# Fitting a minibinder to a Spo0A homolog

How does a small protein cover a surface where nonpolar patches lie among charged side chains? Burying the patches is favorable, but any charge stripped of water along the way needs a new partner. That is the problem posed by our target, a stage 0 sporulation protein A homolog from Lachnospiraceae.

Target sequence: MYEIAICDDIQQICEEVYKLVSEELLKRDVDVRIHTYTSGQALLRAGIIFDILFLDIELGRENGLEIAREYPYKKETRIIFLTSHIEEMPNGYKVRAFRFLTKPIEPAHFEEALFSAIRDIEQDKRFTVTDEEGVHIIRSSEIFYLESQQRSTGVRTRERFARLPLSIEEMKKELDMTQFYCPHKSYIVNMDFIRTIDKGVVILKNDEKIKISRLKMKDFKEKFYDYLRSRANGF

Starting binder, 75 residues: SIEEEIKDIYFELSALVNEYRSEQGEEQYSNPGYFISDLLYAVRKKKVKPESTENPQVRRILELIERLVELEEKQ

The two are predicted to dock like this:
Amino acid sequence: MYEIAICDDIQQICEEVYKLVSEELLKRDVDVRIHTYTSGQALLRAGIIFDILFLDIELGRENGLEIAREYPYKKETRIIFLTSHIEEMPNGYKVRAFRFLTKPIEPAHFEEALFSAIRDIEQDKRFTVTDEEGVHIIRSSEIFYLESQQRSTGVRTRERFARLPLSIEEMKKELDMTQFYCPHKSYIVNMDFIRTIDKGVVILKNDEKIKISRLKMKDFKEKFYDYLRSRANGF
Amino acid sequence: SIEEEIKDIYFELSALVNEYRSEQGEEQYSNPGYFISDLLYAVRKKKVKPESTENPQVRRILELIERLVELEEKQ
């Protein structure tokens, strides 16, 4: 069962998106509950954790980017923005964006965006980790990298470095290896968090550097290219 | 080769997109490939071009997207 929200102040757009979601998910025999909101404040007041949120940036008097910033379930919800001007997408302020769709909505682009969100949700596993502050639940989408610690694994997220009671080899079986890569026998890196690859190291978005073994450098660059291109081309 | 140029463009786009989208991290694309995908759709449908913006970083991104469209039509 997927919980999907549509937020657009124009009722006709809500109906268009509703129809597109319904048709695509019925074709795939996927259970869904669709919620529509014609204001950002109504969306926020609902207090529902959505799997996917289609959010218009231009919500009459409201700004969809500010609504997304206020939305409390950022780790659970993939936000797909609707915009008339993709070149004016939010200029890097604290906006969680999974995809952007330009108006008028093209059905093929919508289908690909919806499917990518569902796949991303299905791949996003939960792990119980432990550090000196206690026990925490993290999602694989929050992992920057994993580091071998004998019979266990260290996990880096934005907030912490914590321990998983599984080995690196066991973690390879739990993770989506089209998203993750082993550049070194002691590390697994989430390709979502690569800033750049340069001269034997991966530089992550938090500025940490992870070694790439000499024998894996060419393979890593090919895998990172495959990762980028497959997502850019929708498959 | 065409394939090598495409690969180089993807790497440059990934780096530029990551710079443009914020160092705060929590609000940026989780995968720059999806951002590239959405721009490819917009460029192919002629909804955007490099002249649509005065931001030099965004203009460079759009120029590379246009080049990708051209190169991928040759494959």
């Amino acid at each position: 069962m997927y919980e999907i929200a549509i937020c657009d102040d124009i009722q006709q757009i809500c109906e268009e998106v509703y129809k597109l979601v319904s048709e695509e998910l019925l074709k795939r025999d996927v259970d869904v509950r669709i919620h529509t909101y014609t204001s950002g404040q109504a969306l926020l007041r609902a207090g529902i954790i959505f799997d996917i949120l289609f959010l218009d940036i231009e919500l009459g008097r409201e700004n969809g980017l500010e609504i997304a910033r206020e939305y409390p379930y950022k780790k659970e919800t993939r936000i797909i923005f609707l915009t008339s001007h993709i070149e004016e997408m939010p200029n890097g302020y604290k906006v969680r964006a999974f995809r952007f769709l330009t108006k008028p909505i093209e059905p093929a682009h919508f289908e690909e965006a919806l499917f990518s969100a569902i796949r991303d949700i299905e791949q996003d596993k939960r792990f119980t980790v432990t550090d000196e502050e206690g026990v925490h639940i993290i999602r694989s989408s929050e992992i920057f990298y994993l580091e071998s610690q004998q019979r266990s694994t260290g996990v880096r997220t934005r907030e912490r470095f914590a321990r998983l009671p599984l080995s690196i080899e066991e973690m390879k079986k739990e993770l989506d290896m089209t998203q993750f890569y082993c550049p070194h026998k002691s590390y697994i890196v989430n390709m979502d968090f690569i800033r750049t690859i340069d001269k034997g190291v991966v530089i992550l978005k938090n500025d940490e550097k992870i070694k790439i073994s000499r024998l894996k450098m060419k393979d890593f660059k090919e895998k990172f290219y495959d990762y980028l291109r497959s997502r850019a081309n929708g498959f | 080769s065409i394939e090598e140029e495409i690969k180089d463009i993807y790497f440059e786009l990934s780096a530029l997109v990551n710079e443009y989208r914020s160092e705060q991290g929590e609000e940026q694309y989780s995968n720059p490939g999806y951002f590239i995908s959405d721009l490819l759709y917009a460029v192919r449908k002629k909804k955007v071009k490099p002249e649509s913006t005065e931001n030099p970083q965004v203009r460079r991104i759009l120029e590379l997207i246009e080049r990708l469209v051209e190169l991928e039509e040759k494959q």

However plausible they seem, the structures and binding effects here are all computed, never measured.

We compare each mutant with the incumbent, the best design so far, and keep its swaps only if it does better. Residues numbered up to 75 belong to the binder, and all the target residues we meet have higher numbers.

## 1. S37R/Y41E

The S37R/Y41E variant is predicted to bind less tightly than the incumbent, our starting design. S37 hydrogen-bonds to the target's R99; arginine gains a salt bridge to E112 but brings positive charge beside R99. Position 41 still touches H109, but now places an acid near E106. Either repulsion could be responsible.

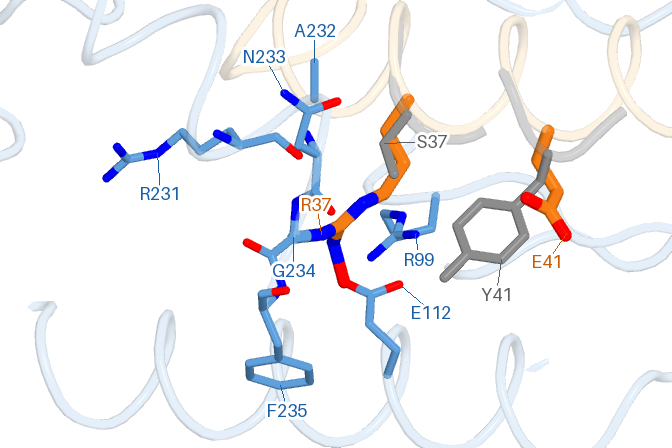
The S37R/Y41E mutant near target R99, E112 and A232, with old side chains gray, new ones orange and target residues blue. Only one of the repeated predictions is pictured each time, with dashes for its possible hydrogen bonds; only those that persist from model to model count as bonds in the text.

## 2. Q24M/E26P

Here we model Q24M/E26P, and it appears to leave binding unaffected. Position 24 trades the target's K94 for N91, and position 26 gives up a glancing contact with R158. Neither original contact seems to carry much weight.

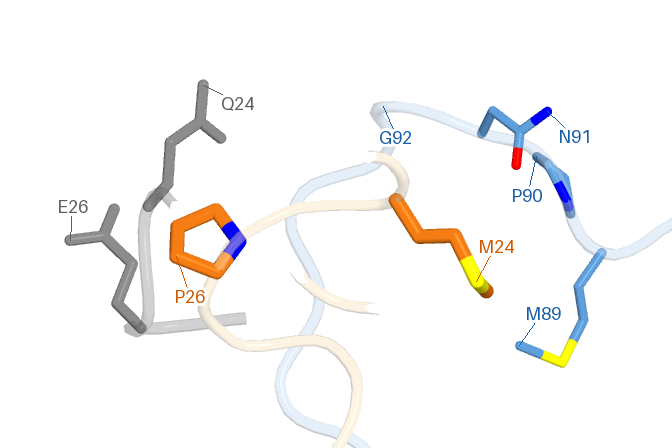
Q24M/E26P near target P90 and N91, with the old binder laid onto the new pose.

## 3. Y20F/Y34F

With Y20F/Y34F, predicted binding appears unchanged. Losing its hydroxyl costs residue 20 a hydrogen bond to the target's N91, but the ring settles against P90. F34 keeps the tyrosine's neighbors, including F98 and R99, so both hydroxyls look dispensable here.

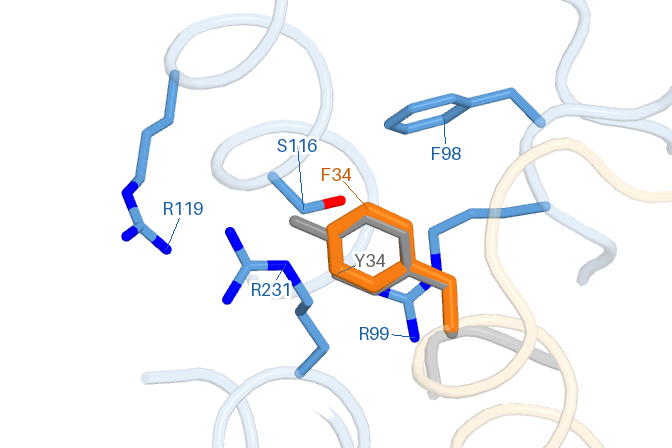
Y34F among target F98, R99, S116 and R231.

## 4. F11Y/V48L

The F11Y/V48L mutant is expected to bind about as tightly as the incumbent. Ring 11 stays against the target's F224 and Y225 and adds a hydrogen bond to the K221 backbone, perhaps merely replacing one to water. L48 keeps I86 but leaves E87.

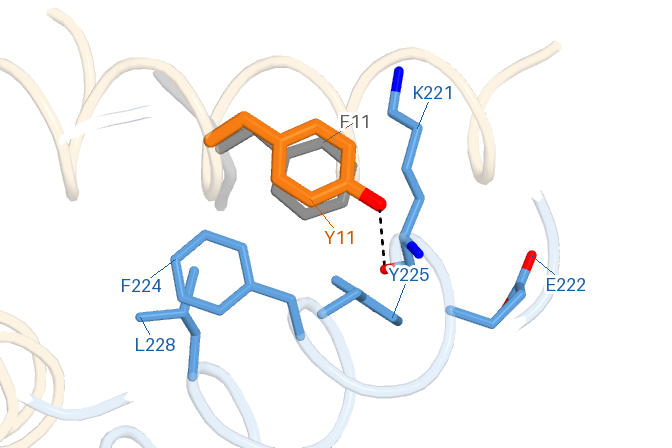
F11Y beside target K221, F224 and Y225.

## 5. Y29I/K47M

The next model carries Y29I/K47M, which appears to impair binding. Y29 only grazes the target, whereas isoleucine rests against R96. Methionine stays beside T102 but lacks K47's hydrogen bonds to that residue and the P104 backbone, a possible source of the loss.

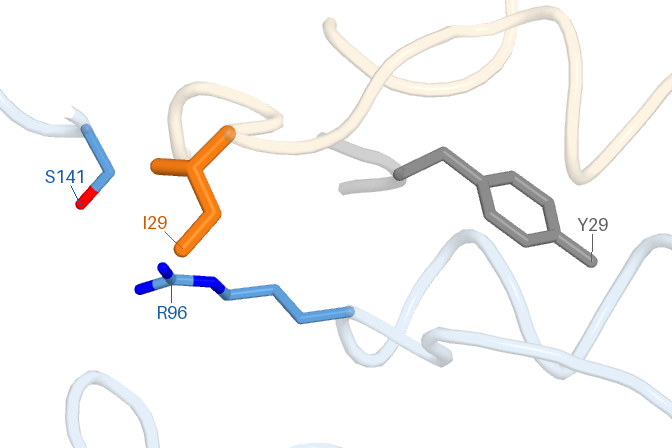
Y29I near target R96 and S141, with the old binder laid onto the new pose.

## 6. A15E/S52G

In the presence of A15E/S52G, computed binding is about the same. Where alanine brushes the target's R195, glutamate hydrogen-bonds to T196, while glycine gives up serine's contact with E87. These effects may cancel, or both may be small.

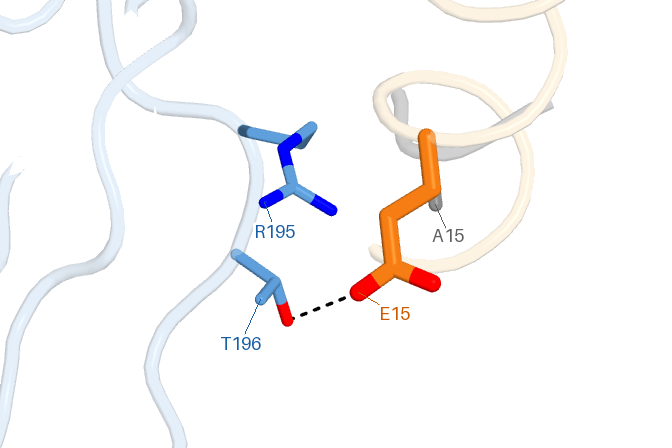
A15E beside target R195 and T196.

## 7. P32F/L62R

P32F/L62R is predicted to hold the target less tightly than the incumbent does. Phenylalanine meets L228, as proline does, and position 62 makes no lasting target contact either way. The neighboring binder residue N31 loses its hydrogen bond to Y227, suggesting that the swap disturbs the start of helix 2.

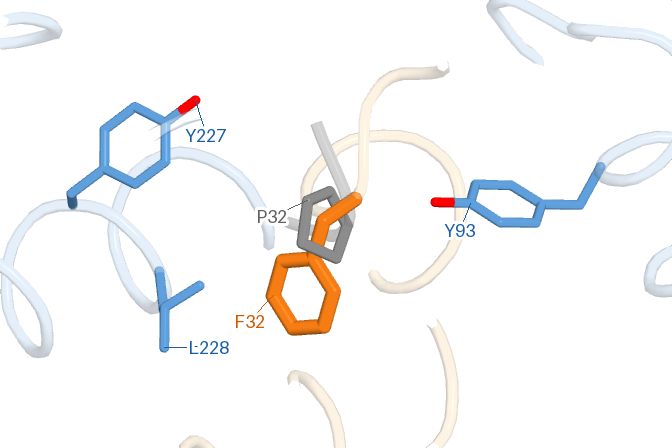
P32F near target Y93, Y227 and L228.

## 8. Q24R/N31P

Now we model Q24R/N31P, and it appears to enhance binding, so both swaps enter the incumbent. The contacts do not readily explain this: residue 24 lets go of the target's K94, and residue 31 keeps R231 but loses Y227. Proline restricts the backbone and may steady the entry to helix 2, though neither swap is tested alone.

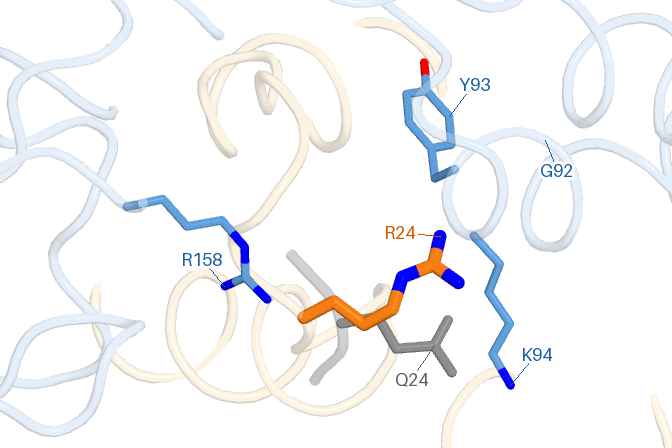
Q24R near target Y93, K94 and R158.

## 9. S30K/D38F

With S30K/D38F, predicted binding appears greatly diminished. Lysine forfeits S30's hydrogen bond to the target's A97 backbone. D38 has a salt bridge to R99 and hydrogen bonds to Y93, H109 and the F100 backbone; phenylalanine instead lies against I86, M89 and F100, and the binder shifts. In this pairing, nonpolar contact apparently fails to repay the polar losses.

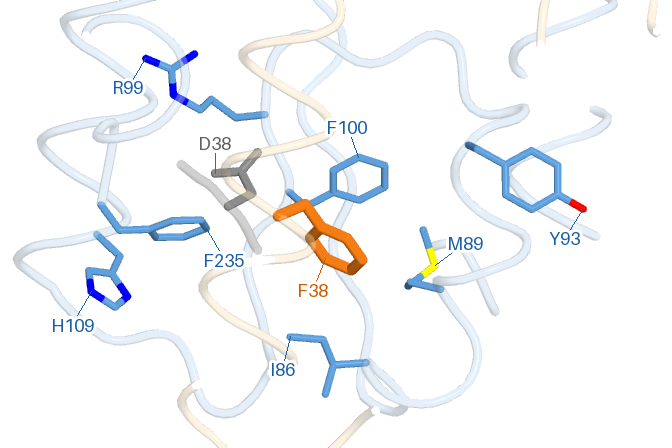
D38F among target I86, M89, R99, F100 and H109.

## 10. S14H/Y41E

The S14H/Y41E mutant is predicted to bind far less tightly than the incumbent. Histidine keeps serine's contact with the target's L228 and reaches F224 and the I194 backbone, but residue 41 leaves H109 and the pose changes. Extra bulk at 14, the missing ring at 41, or both could be the cause.

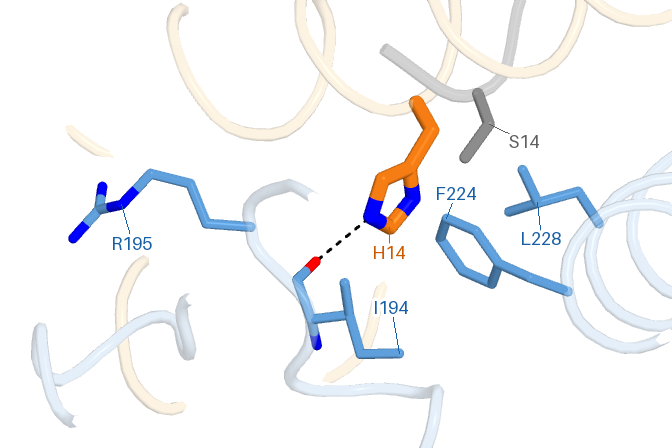
S14H beside target I194, F224 and L228.

## 11. Y34W/Y41L

This model carries Y34W/Y41L, which appears to impair binding severely. Tryptophan keeps most of Y34's neighbors but loses the hydrogen bond to the target's R119, while leucine still touches H109. Nearby, the binder's S37 loses its bond to R99. These modest changes hardly explain so large a drop.

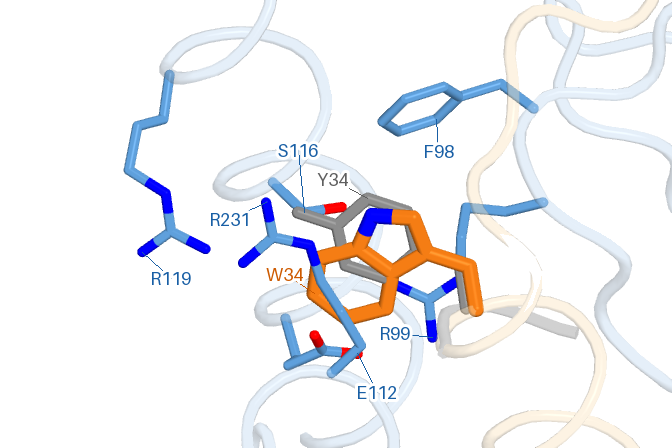
Y34W among target F98, R99, R119 and R231.

## 12. N18Q/P31D

In the presence of N18Q/P31D, modeled binding weakens. Glutamine retains asparagine's hydrogen bonds to the target's K205 and I194 backbone. Aspartate gains a bond to Y227 and a salt bridge to R231, but sits near the acidic D192. That repulsion, or losing proline's rigidity, may outweigh the gains.

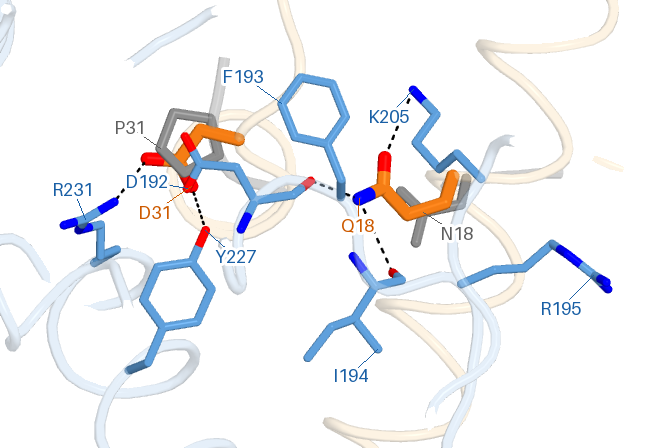
N18Q/P31D near target D192, I194, K205, Y227 and R231.

## 13. G33V/D38F

The G33V/D38F variant is predicted to bind more tightly than the incumbent, and both swaps are carried forward. Where glycine scarcely reaches the target, valine nestles against Y227, L228 and R231. F38 exchanges aspartate's polar network for I86, M89, P90 and F100, and the binder repositions.

Notice that D38F, on the same background, fares far worse alongside S30K. Its partner matters: valine may support a pose that suits the ring, or S30K may be damaging in itself.

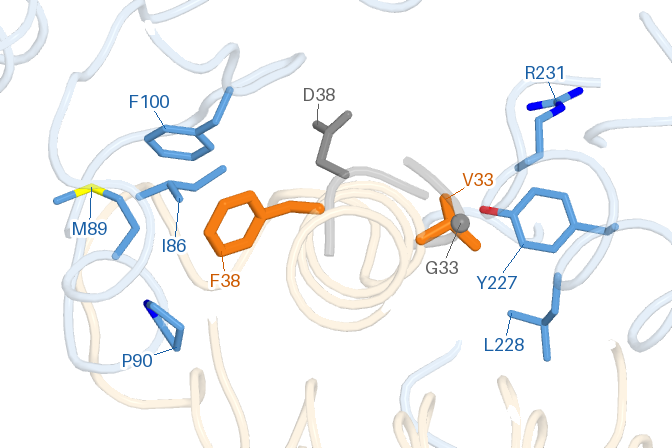
G33V/D38F with target I86, M89, F100, Y227 and L228.

## 14. S37Q/K47A

Modeling S37Q/K47A suggests impaired binding. Glutamine replaces serine's hydrogen bond to the target's A232 backbone with bonds to R99, E112 and the R231 backbone, while residue 47 still touches I86. Farther off, the binder's E26 loses its salt bridge to R158, so the local gains may come at the loop's expense.

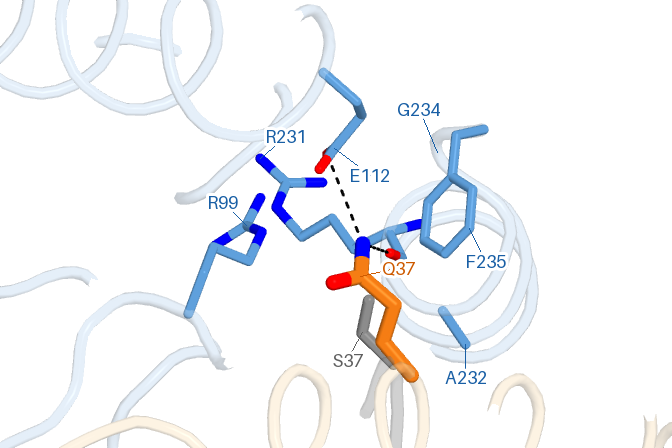
S37Q near target R99, E112, R231 and A232.

## 15. R24A/P31Q

With R24A/P31Q, predicted binding appears diminished. Alanine rests against the target's K94, which arginine only skims, and glutamine adds a hydrogen bond to D192, proline's neighbor. Yet the bridge from E26 to R158 disappears again. As with P31D, a less constrained loop may cost more than new bonds return.

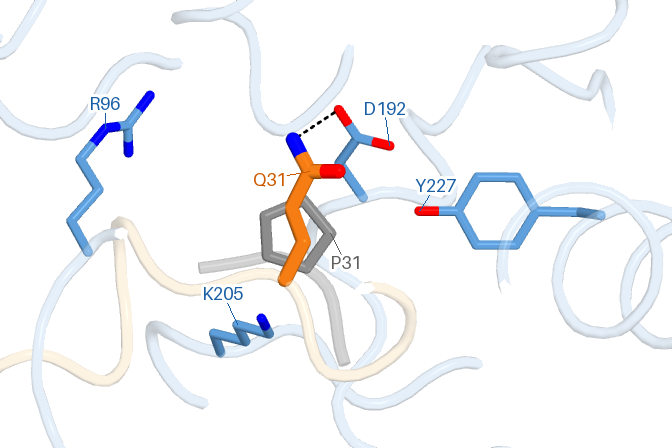
P31Q near target D192, K205 and Y227.

## 16. I6Y/Y29L

The I6Y/Y29L mutant is expected to bind less tightly than the incumbent. Position 6 stays against the target's Y225. Y29 lies on F144 and R158, whereas leucine turns to K94 and V95, and E26 loses its salt bridge. The ring at 29 may help hold this loop in place.

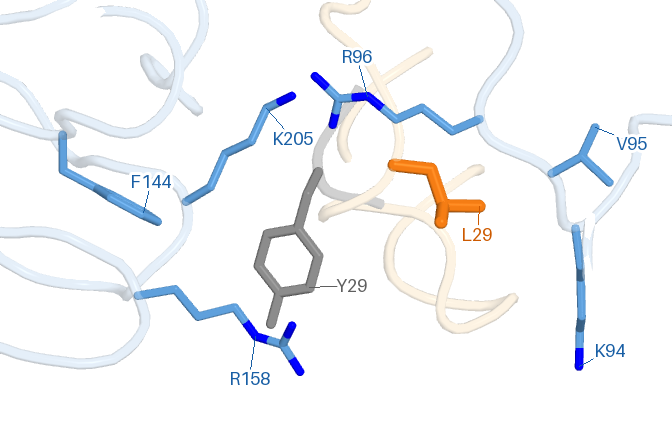
Y29L near target K94, V95, F144 and R158, with the old binder laid onto the new pose.

## What the target asks of a binder

The best design is mutant 13, carrying Q24R/N31P/G33V/D38F. It is predicted to bind far better than the start, with a confidently modeled interface.

Final sequence: SIEEEIKDIYFELSALVNEYRSERGEEQYSPPVYFISFLLYAVRKKKVKPESTENPQVRRILELIERLVELEEKQ

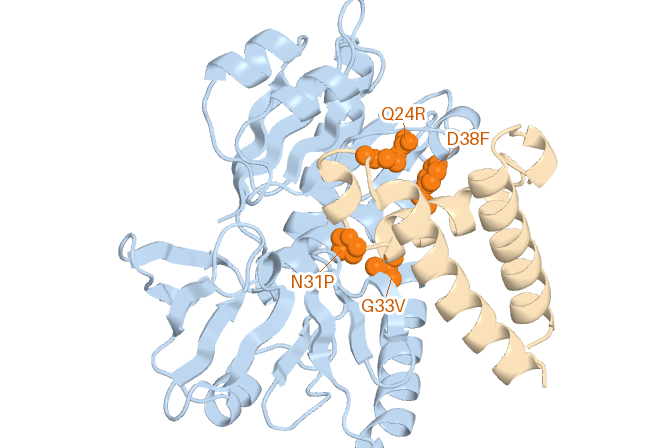
The final complex, with the target pale blue, the binder pale orange and the Q24R/N31P/G33V/D38F side chains as orange spheres.

The predictions favor covering two largely nonpolar patches. The binder's I6, Y10, F11, S14 and V33 line the target helix bearing Y225 and L228, while F35, F38, L39 and V48 gather around I86 and P90. These positions suit aromatic or aliphatic side chains, apart from the small serine at 14. Polar anchors surround them: N18 and S37 bond to the target's backbone, and K7, E26 and K45 pair with E222, R158 and E106, respectively.

Because the swaps come in pairs, individual preferences remain inferences. With that caution, the models favor proline at 31, valine at 33 together with phenylalanine at 38, a small polar residue at 37, and tyrosines at 29 and 41. They argue against placing like charges together, and against chasing extra hydrogen bonds by enlarging residues 14 or 37 or replacing the proline at 31.